The target is a bacterial transcriptional regulator of the XRE family.

Target sequence: MDTRARIAWNLRQLRSTLGVTQENLAVDANIDRTVVSDLERGRHNASIDLLDRLATALAVDIAVLFAEPDPTDPRPTPLRPGRKATK

Starting nanobody, numbered sequentially along the chain: EVQLVESGGGVVQPGGSLRLSCAASGFTSNRYIDYWYRQAAGIERELIAAISSTGWRYYVDSVKGRFTISRDNSENTMYLQMNSLRAEDTGLYYCARAYHVPGSGGRSGPKTSWGQGTLVTVSS

Predicted starting complex, target first:
Amino acid sequence: MDTRARIAWNLRQLRSTLGVTQENLAVDANIDRTVVSDLERGRHNASIDLLDRLATALAVDIAVLFAEPDPTDPRPTPLRPGRKATK
Amino acid sequence: EVQLVESGGGVVQPGGSLRLSCAASGFTSNRYIDYWYRQAAGIERELIAAISSTGWRYYVDSVKGRFTISRDNSENTMYLQMNSLRAEDTGLYYCARAYHVPGSGGRSGPKTSWGQGTLVTVSS
């Protein structure tokens, strides 16, 4: 898994777990919501400063954004109860 | 606000085992990530393990296969089982929780609460 895919996966997992929408994360990180969406699709070249803002906005250690997913871990859960994630 | 209290630290010989506990109290939510950090003398604090409320787990490479993070939701307590301890595992171990503030409606992001730390010493 390349670095962009790793960050995309970890960002989605952390945001979903903490109950933070893409829009709220974008507001807290002072970026456009499309940037969050593109990051979670692996389509954005994130600067180090952008990653710092995202980690700060989520109140997570930046190391977790770079963590290699354990292949035995379950796939990320849906974003909200009662709503099916789009594939 | 969440309060965290660590316990279980102590002195152990190399190859030994310890089990750390982190009891959480105060505000409760099902939207959190719990962490274990350690800090050796003269070194910056290092994230070593994490567990989310949904069961996602993370370990830093230096502890994979030796440490196991777990949770008992009925006691609102997180554990770190440390096996095959080495001298380089010596340090102050902190737990932390990143959690969603209820009723925020997007007004602010998550908060982090920290415990006070528990000392682990691995010496022959």
């Amino acid at each position: 898994m390349d670095t962009r895919a790793r960050i995309a996966w970890n960002l989605r997992q952390l945001r979903s777990t903490l109950g933070v929408t893409q829009e709220n994360l974008a507001v807290d990180a002072n970026i456009d919501r499309t940037v969050v969406s593109d990051l979670e699709r692996g389509r954005h070249n994130a600067s180090i400063d952008l990653l710092d803002r995202l980690a700060t906005a989520l109140a997570v250690d930046i190391a977790v954004l770079f963590a290699e997913p354990d292949p035995t871990d379950p796939r990320p859960t849906p974003l909200r109860p009662g709503r099916k994630a789009t594939k | 606000e969440v309060q965290l209290v660590e316990s279980g630290g102590g002195v152990v010989q190399p190859g030994g085992s310890l089990r750390l506990s982190c009891a959480a109290s105060g505000f409760t939510s099902n939207r959190y990530i719990d962490y274990w950090y350690r800090q050796a003398a003269g070194i910056e604090r290092e994230l070593i393990a994490a567990i989310s409320s949904t069961g996602w787990r993370y370990y830093v490479d230096s502890v994979k296969g030796r440490f196991t993070i777990s949770r008992d939701n009925s006691e609102n307590t997180m554990y770190l089982q440390m096996n095959s301890l080495r001298a380089e595992d010596t340090g102050l171990y902190y737990c932390a929780r990143a959690y969603h503030v209820p009723g925020s409606g997007g007004r602010s992001g998550p908060k982090t609460s920290w415990g006070q730390g528990t000392l682990v010493t691995v010496s022959s």

All structures and binding outcomes here are computed rather than measured.

Introducing Tyr32 to Leu and Lys111 to Leu into the binder lowers its predicted affinity. Either residue at 32 only grazes target Thr17 and Leu18, and Leu111 loses the lysine's faint contact with target Ala59. New hydrogen bonds form elsewhere, but perhaps fail to offset lost packing on target Trp9 and Leu14 and a lost bond to its Ala59 backbone.

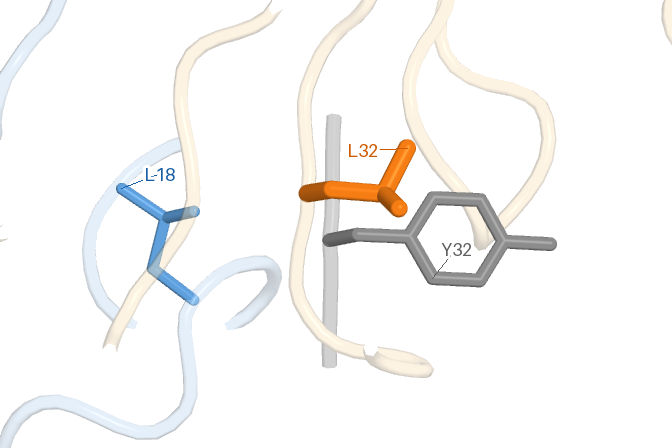
Tyr32 to Leu near target Leu18, with the old side chain gray, the new one orange and the target blue. In every panel, a dashed line is a polar contact in that particular model; the text goes by what most predictions agree on, which may be fewer bonds.

Arg31 to Asn with Thr54 to Ser seems not to matter for predicted binding, so the starting sequence remains the working design. Asn31 keeps the contact with target Leu18 but gives up Gly19, while Ser54, like threonine, only brushes target Thr17. The long arginine looks dispensable in this setting.

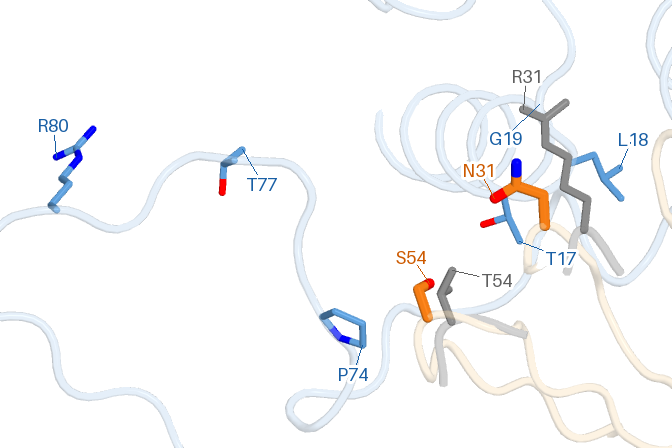
Arg31 to Asn and Thr54 to Ser near target Thr17, Leu18, Gly19 and Pro74.

With Tyr32 to Phe and Tyr58 to Glu, the binder is expected to bind far less avidly, and it cannot be placed reliably on the target. Tyr32 is peripheral, whereas Tyr58 in CDR2 rests on target Ala67. Putting a charge against that nonpolar spot is the likelier problem, though the edits are not separated.

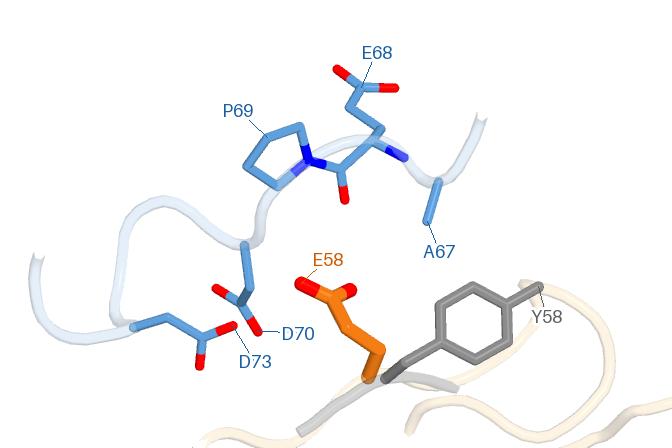
Tyr58 to Glu, overlaid on the earlier pose, near target Ala67, Glu68 and Asp70.

Introducing Thr54 to Asp and Tyr58 to Phe raises predicted affinity, and both CDR2 edits enter the working design. Where threonine hardly reached target Thr17, Asp54 packs against it and forms a hydrogen bond. Phe58 keeps target Ala67 and adds Val64, a nonpolar pair that plausibly suits a ring without a hydroxyl. Binder Arg31 also gains a bond to the backbone of target Ser16. Either edit, or both, could be responsible.

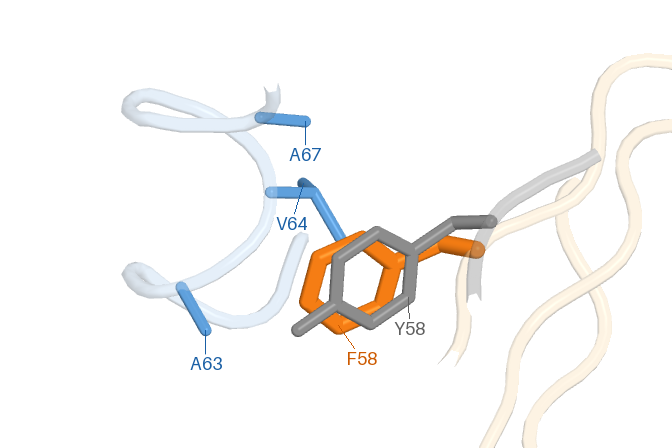
Tyr58 to Phe beside target Ala63, Val64 and Ala67.

Gly55 to Asp with Tyr99 to Arg seems to hurt modelled binding badly, leaving no trustworthy complex. Binder Gly55 has no stable target contact and Tyr99 only skims target Leu18, so lost contacts explain little. The new charges or the loss of glycine's flexibility might disturb the loops.

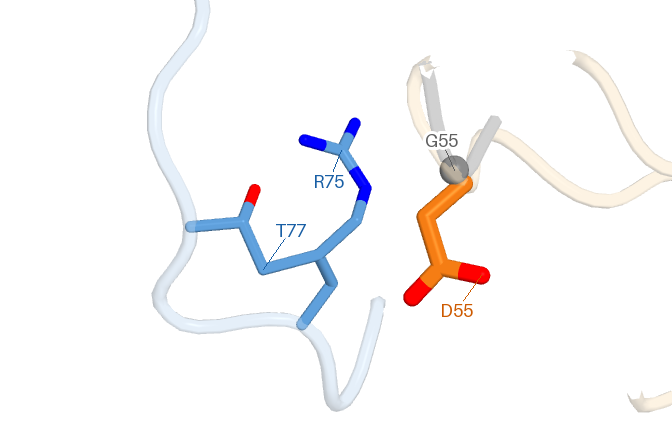
Gly55 to Asp, overlaid on the earlier pose, near target Arg75 and Thr77.

With Ile33 to Tyr and Trp56 to Leu, the binder is predicted to hold the target much more weakly. In the working design, Ile33 sits against target Leu18 and Trp56 against target Val64. The variant has no dependable placement, but tyrosine could crowd the first hydrophobic contact while leucine underfills the second.

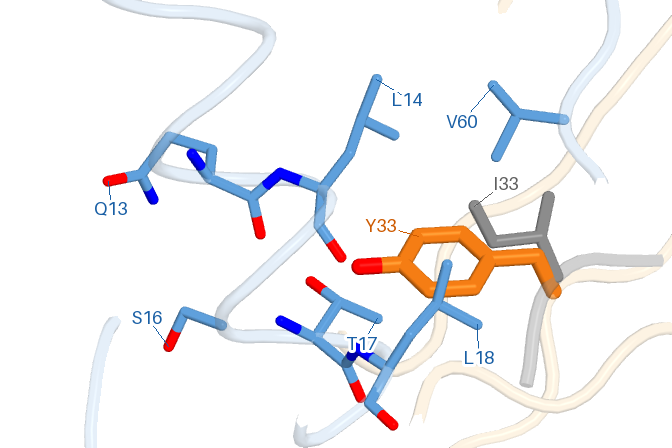
Ile33 to Tyr, overlaid on the earlier pose, near target Leu14, Thr17 and Leu18.

Introducing Ser52 to Glu and Phe58 to Tyr sharply reduces predicted affinity and leaves the binding mode uncertain. Tyr58 restores a hydroxyl to the ring lying on target Val64 and Ala67, but the starting design docked with that tyrosine. Suspicion therefore falls more on Glu52, which puts a longer, charged side chain where serine just reaches target Thr17.

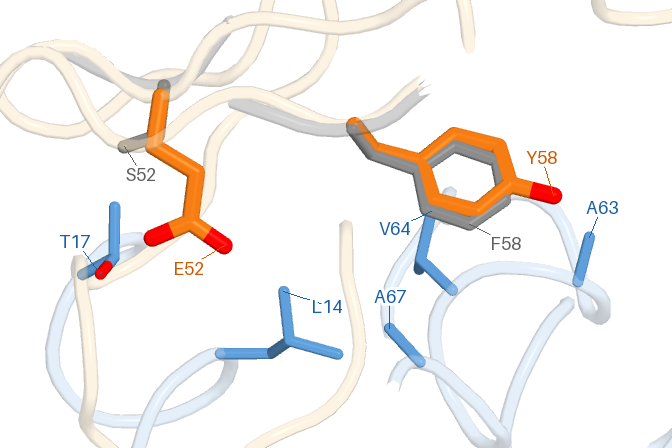
Ser52 to Glu and Phe58 to Tyr, overlaid on the earlier pose, near target Thr17, Val64 and Ala67.

Arg31 to Gln with Tyr35 to Glu looks very harmful to computed binding, and no convincing complex emerges. Arg31 bonds to the backbone of target Ser16 and lies along Thr17 to Gly19, although asparagine was tolerated there earlier. Binder Tyr35 lightly touches a patch containing target Asp61, so a glutamate there may be repelled.

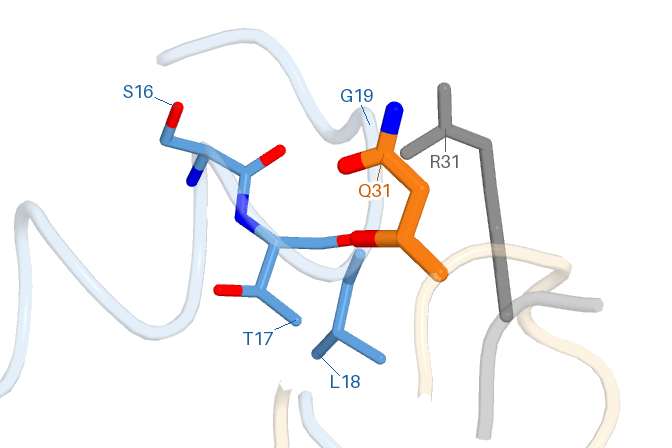
Arg31 to Gln beside target Ser16, Thr17, Leu18 and Gly19.

With Gly105 to Ser and Ser108 to Thr, the binder may well bind less avidly, according to the prediction. Position 105 makes no lasting contact either way, and Thr108 loses serine's slight touch on target Asp28. Elsewhere in CDR3, His100 loses its bond to the backbone of target Leu58 and Pro110 its packing on target Ala59, which suggests the loop shifts.

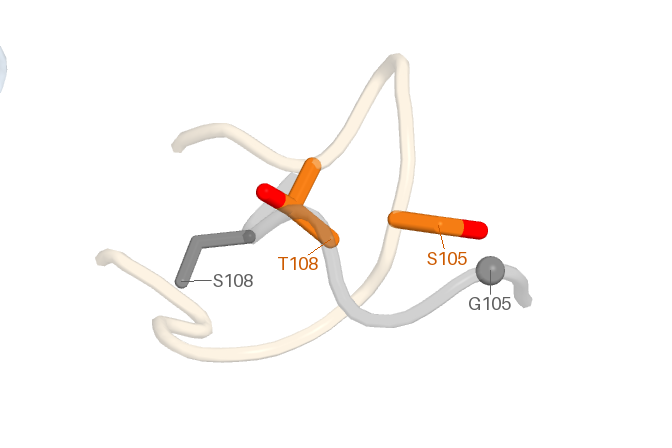
Gly105 to Ser and Ser108 to Thr, with no target residue near enough to draw.

Introducing Ile33 to Gln and Gly109 to Pro causes a large drop in predicted affinity, with no reliable docking. Glutamine brings a polar amide to the hydrophobic contact with target Leu18. Proline restricts the CDR3 backbone where glycine passes close to target Asp28. Either could account for the loss.

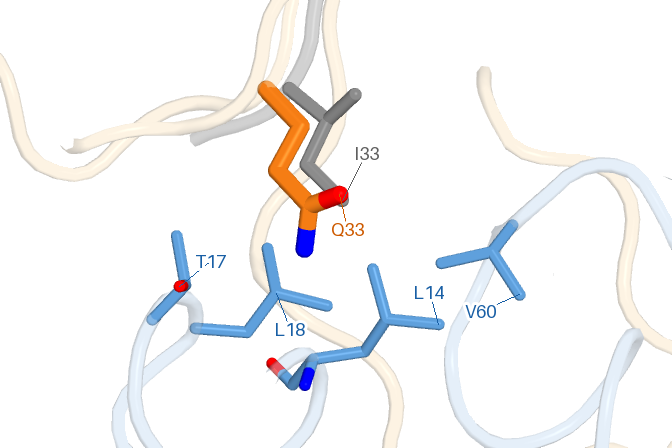
Ile33 to Gln, overlaid on the earlier pose, near target Leu14, Leu18 and Val60.

Ser29 to Thr with Ala98 to Gly seems to help predicted binding greatly, and both edits join the working design. Position 29 has no steady contact before or after. Gly98 gives up alanine's packing on target Ala59 and only brushes it and Leu18, while binder Trp56 gains contact with target Arg75. These contacts hardly explain so large a gain. Removing the methyl group might let the binder settle differently, but neither edit is tested alone.

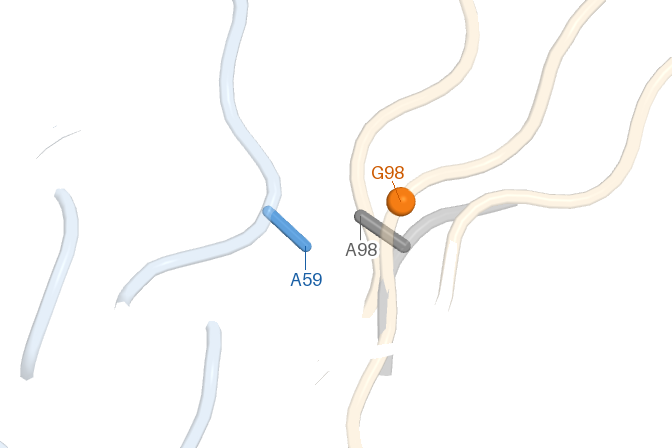
Ala98 to Gly beside target Ala59.

With Gly55 to Met and Lys111 to Trp, the binder is expected to bind much less tightly, and its position is unresolved. Both edits add bulk at marginal contacts, Gly55 by target Pro74 and Lys111 by target Ala59. This second setback involving Gly55 suggests that CDR2 needs glycine there, though each came with another edit.

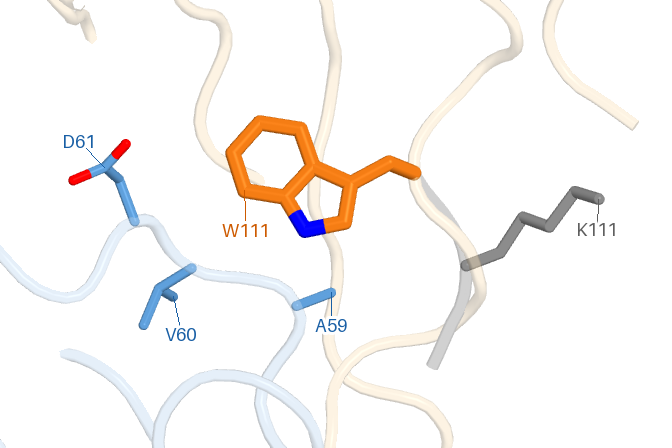
Lys111 to Trp, overlaid on the earlier pose, near target Ala59, Val60 and Asp61.

Introducing Asp54 to Asn and Pro110 to Tyr greatly lowers computed affinity. Asn54 keeps the hydrogen bond to target Thr17 but loses packing on it and Pro76. Tyr110 retains target Ala57, leaves Ala59, reaches Val20 and hydrogen-bonds to Asp28. Meanwhile, binder Trp56 trades target Ala67 and Arg75 for Gln13, and binder Tyr35 stops packing on target Asp61. The new contacts may come at the expense of the overall fit.

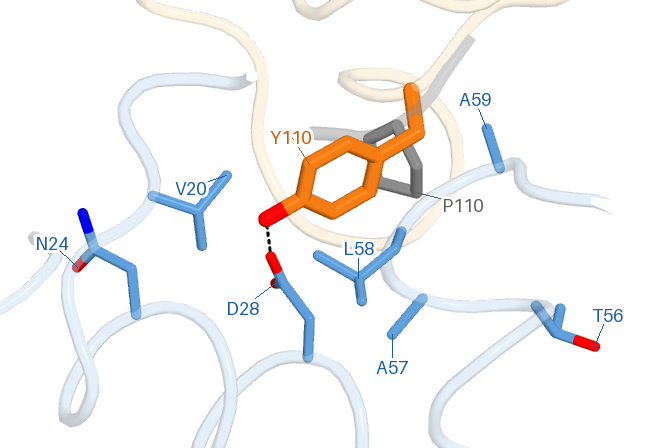
Pro110 to Tyr among target Val20, Asp28, Ala57 and Ala59.

Ile33 to Thr with Gly98 to Tyr appears to damage modelled binding severely, giving no credible arrangement of the pair. Threonine offers target Leu18 less hydrophobic surface than isoleucine does. Tyrosine puts a large ring where glycine lies near target Leu18 and Ala59, and there may be no room for it.

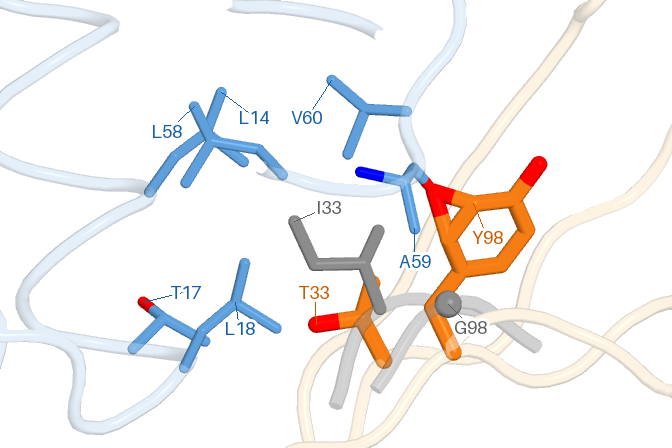
Ile33 to Thr and Gly98 to Tyr near target Leu14, Leu18 and Ala59.

With His100 to Trp and Pro110 to Tyr, the binder is predicted to bind far less avidly and finds no clear seat on the target. His100 nestles among target Leu18, Val20 and Leu58 and bonds to the Leu58 backbone, while binder Pro110 covers target Ala57 and Ala59. Two larger aromatic side chains probably overfill this area.

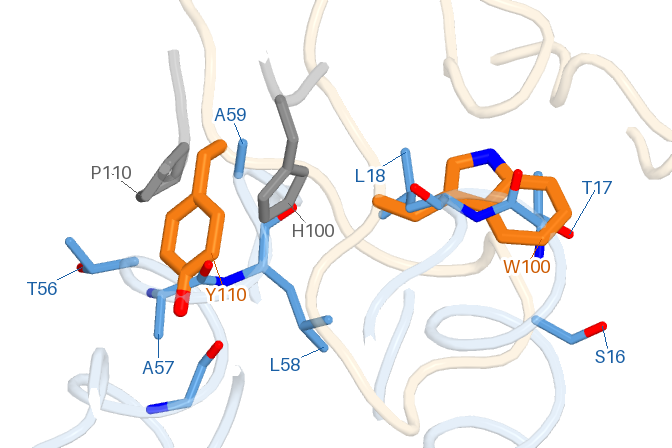
His100 to Trp and Pro110 to Tyr, overlaid on the earlier pose, near target Leu18, Ala57, Leu58 and Ala59.

Introducing Arg107 to Pro and Pro110 to Gly cuts predicted affinity steeply, and the complex is too uncertain to interpret. The edits remove Arg107's salt bridge with target Asp28 and the proline ring that rests on target Ala57 and Ala59. They also change where CDR3 is stiff or flexible, which could reshape it.

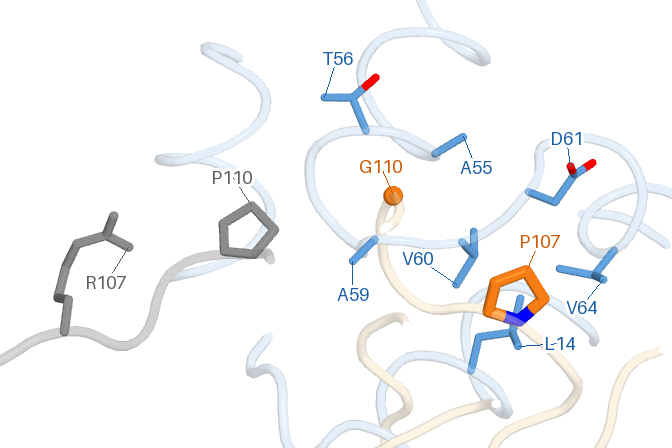
Arg107 to Pro and Pro110 to Gly, overlaid on the earlier pose, near target Thr56, Ala59 and Asp61.

His100 to Arg with Pro110 to Ala seems to hurt predicted binding. Arg100 keeps target Val20, forms a salt bridge with Asp28 and bonds to the Ala57 backbone, but abandons histidine's contacts with Leu18 and Leu58. Ala110 holds target Ala59 and loses Ala57. The added charge pair apparently does not make up for the lost packing.

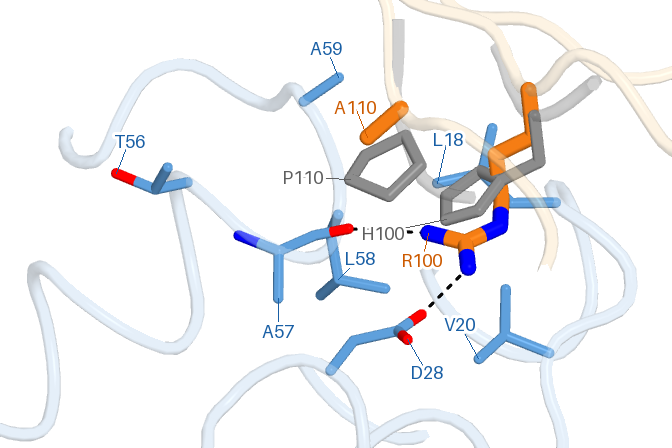
His100 to Arg and Pro110 to Ala near target Leu18, Val20, Asp28 and Ala57.

The best design overall carries Ser29 to Thr, Thr54 to Asp, Tyr58 to Phe and Ala98 to Gly. Its interface is confidently modelled, and it is predicted to bind far better than the starting nanobody.

Final sequence: EVQLVESGGGVVQPGGSLRLSCAASGFTTNRYIDYWYRQAAGIERELIAAISSDGWRFYVDSVKGRFTISRDNSENTMYLQMNSLRAEDTGLYYCARGYHVPGSGGRSGPKTSWGQGTLVTVSS

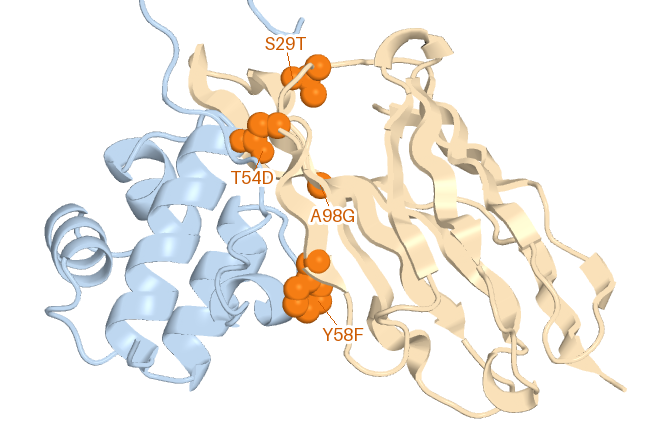
The final complex, with the target pale blue, the binder pale orange and the side chains that differ from the start as orange spheres.

The predictions favor a binder that covers two largely nonpolar patches on this target. Around target Leu18, Val20 and Ala57 to Ala59, they favor closely fitting binder residues: hydrophobic Ile33, His100 with its bond to the target backbone, and compact Pro110, with a tiny residue at 98. Around target Val64 and Ala67, they favor the aromatic rings of binder Trp56 and Phe58.

Polar contacts surround these patches. Binder Asp54 bonds to target Thr17, binder Tyr35 and Tyr37 bond to target Asp61 while framework Leu47 packs against it, and binder Arg107 pairs with target Asp28. Binder Arg31 reaches the backbone of target Ser16 and Thr17, though it may be more replaceable.

The predictions argue against acidic residues at binder positions 35, 52 and 58, larger or more polar ones at 33, bulky rings at 98, 100 and 110, and replacing loop glycines. Because the edits all came in pairs, these preferences are inferences. Across the variants, a new hydrogen bond or salt bridge tends to accompany better predicted binding only when the established packing largely survives.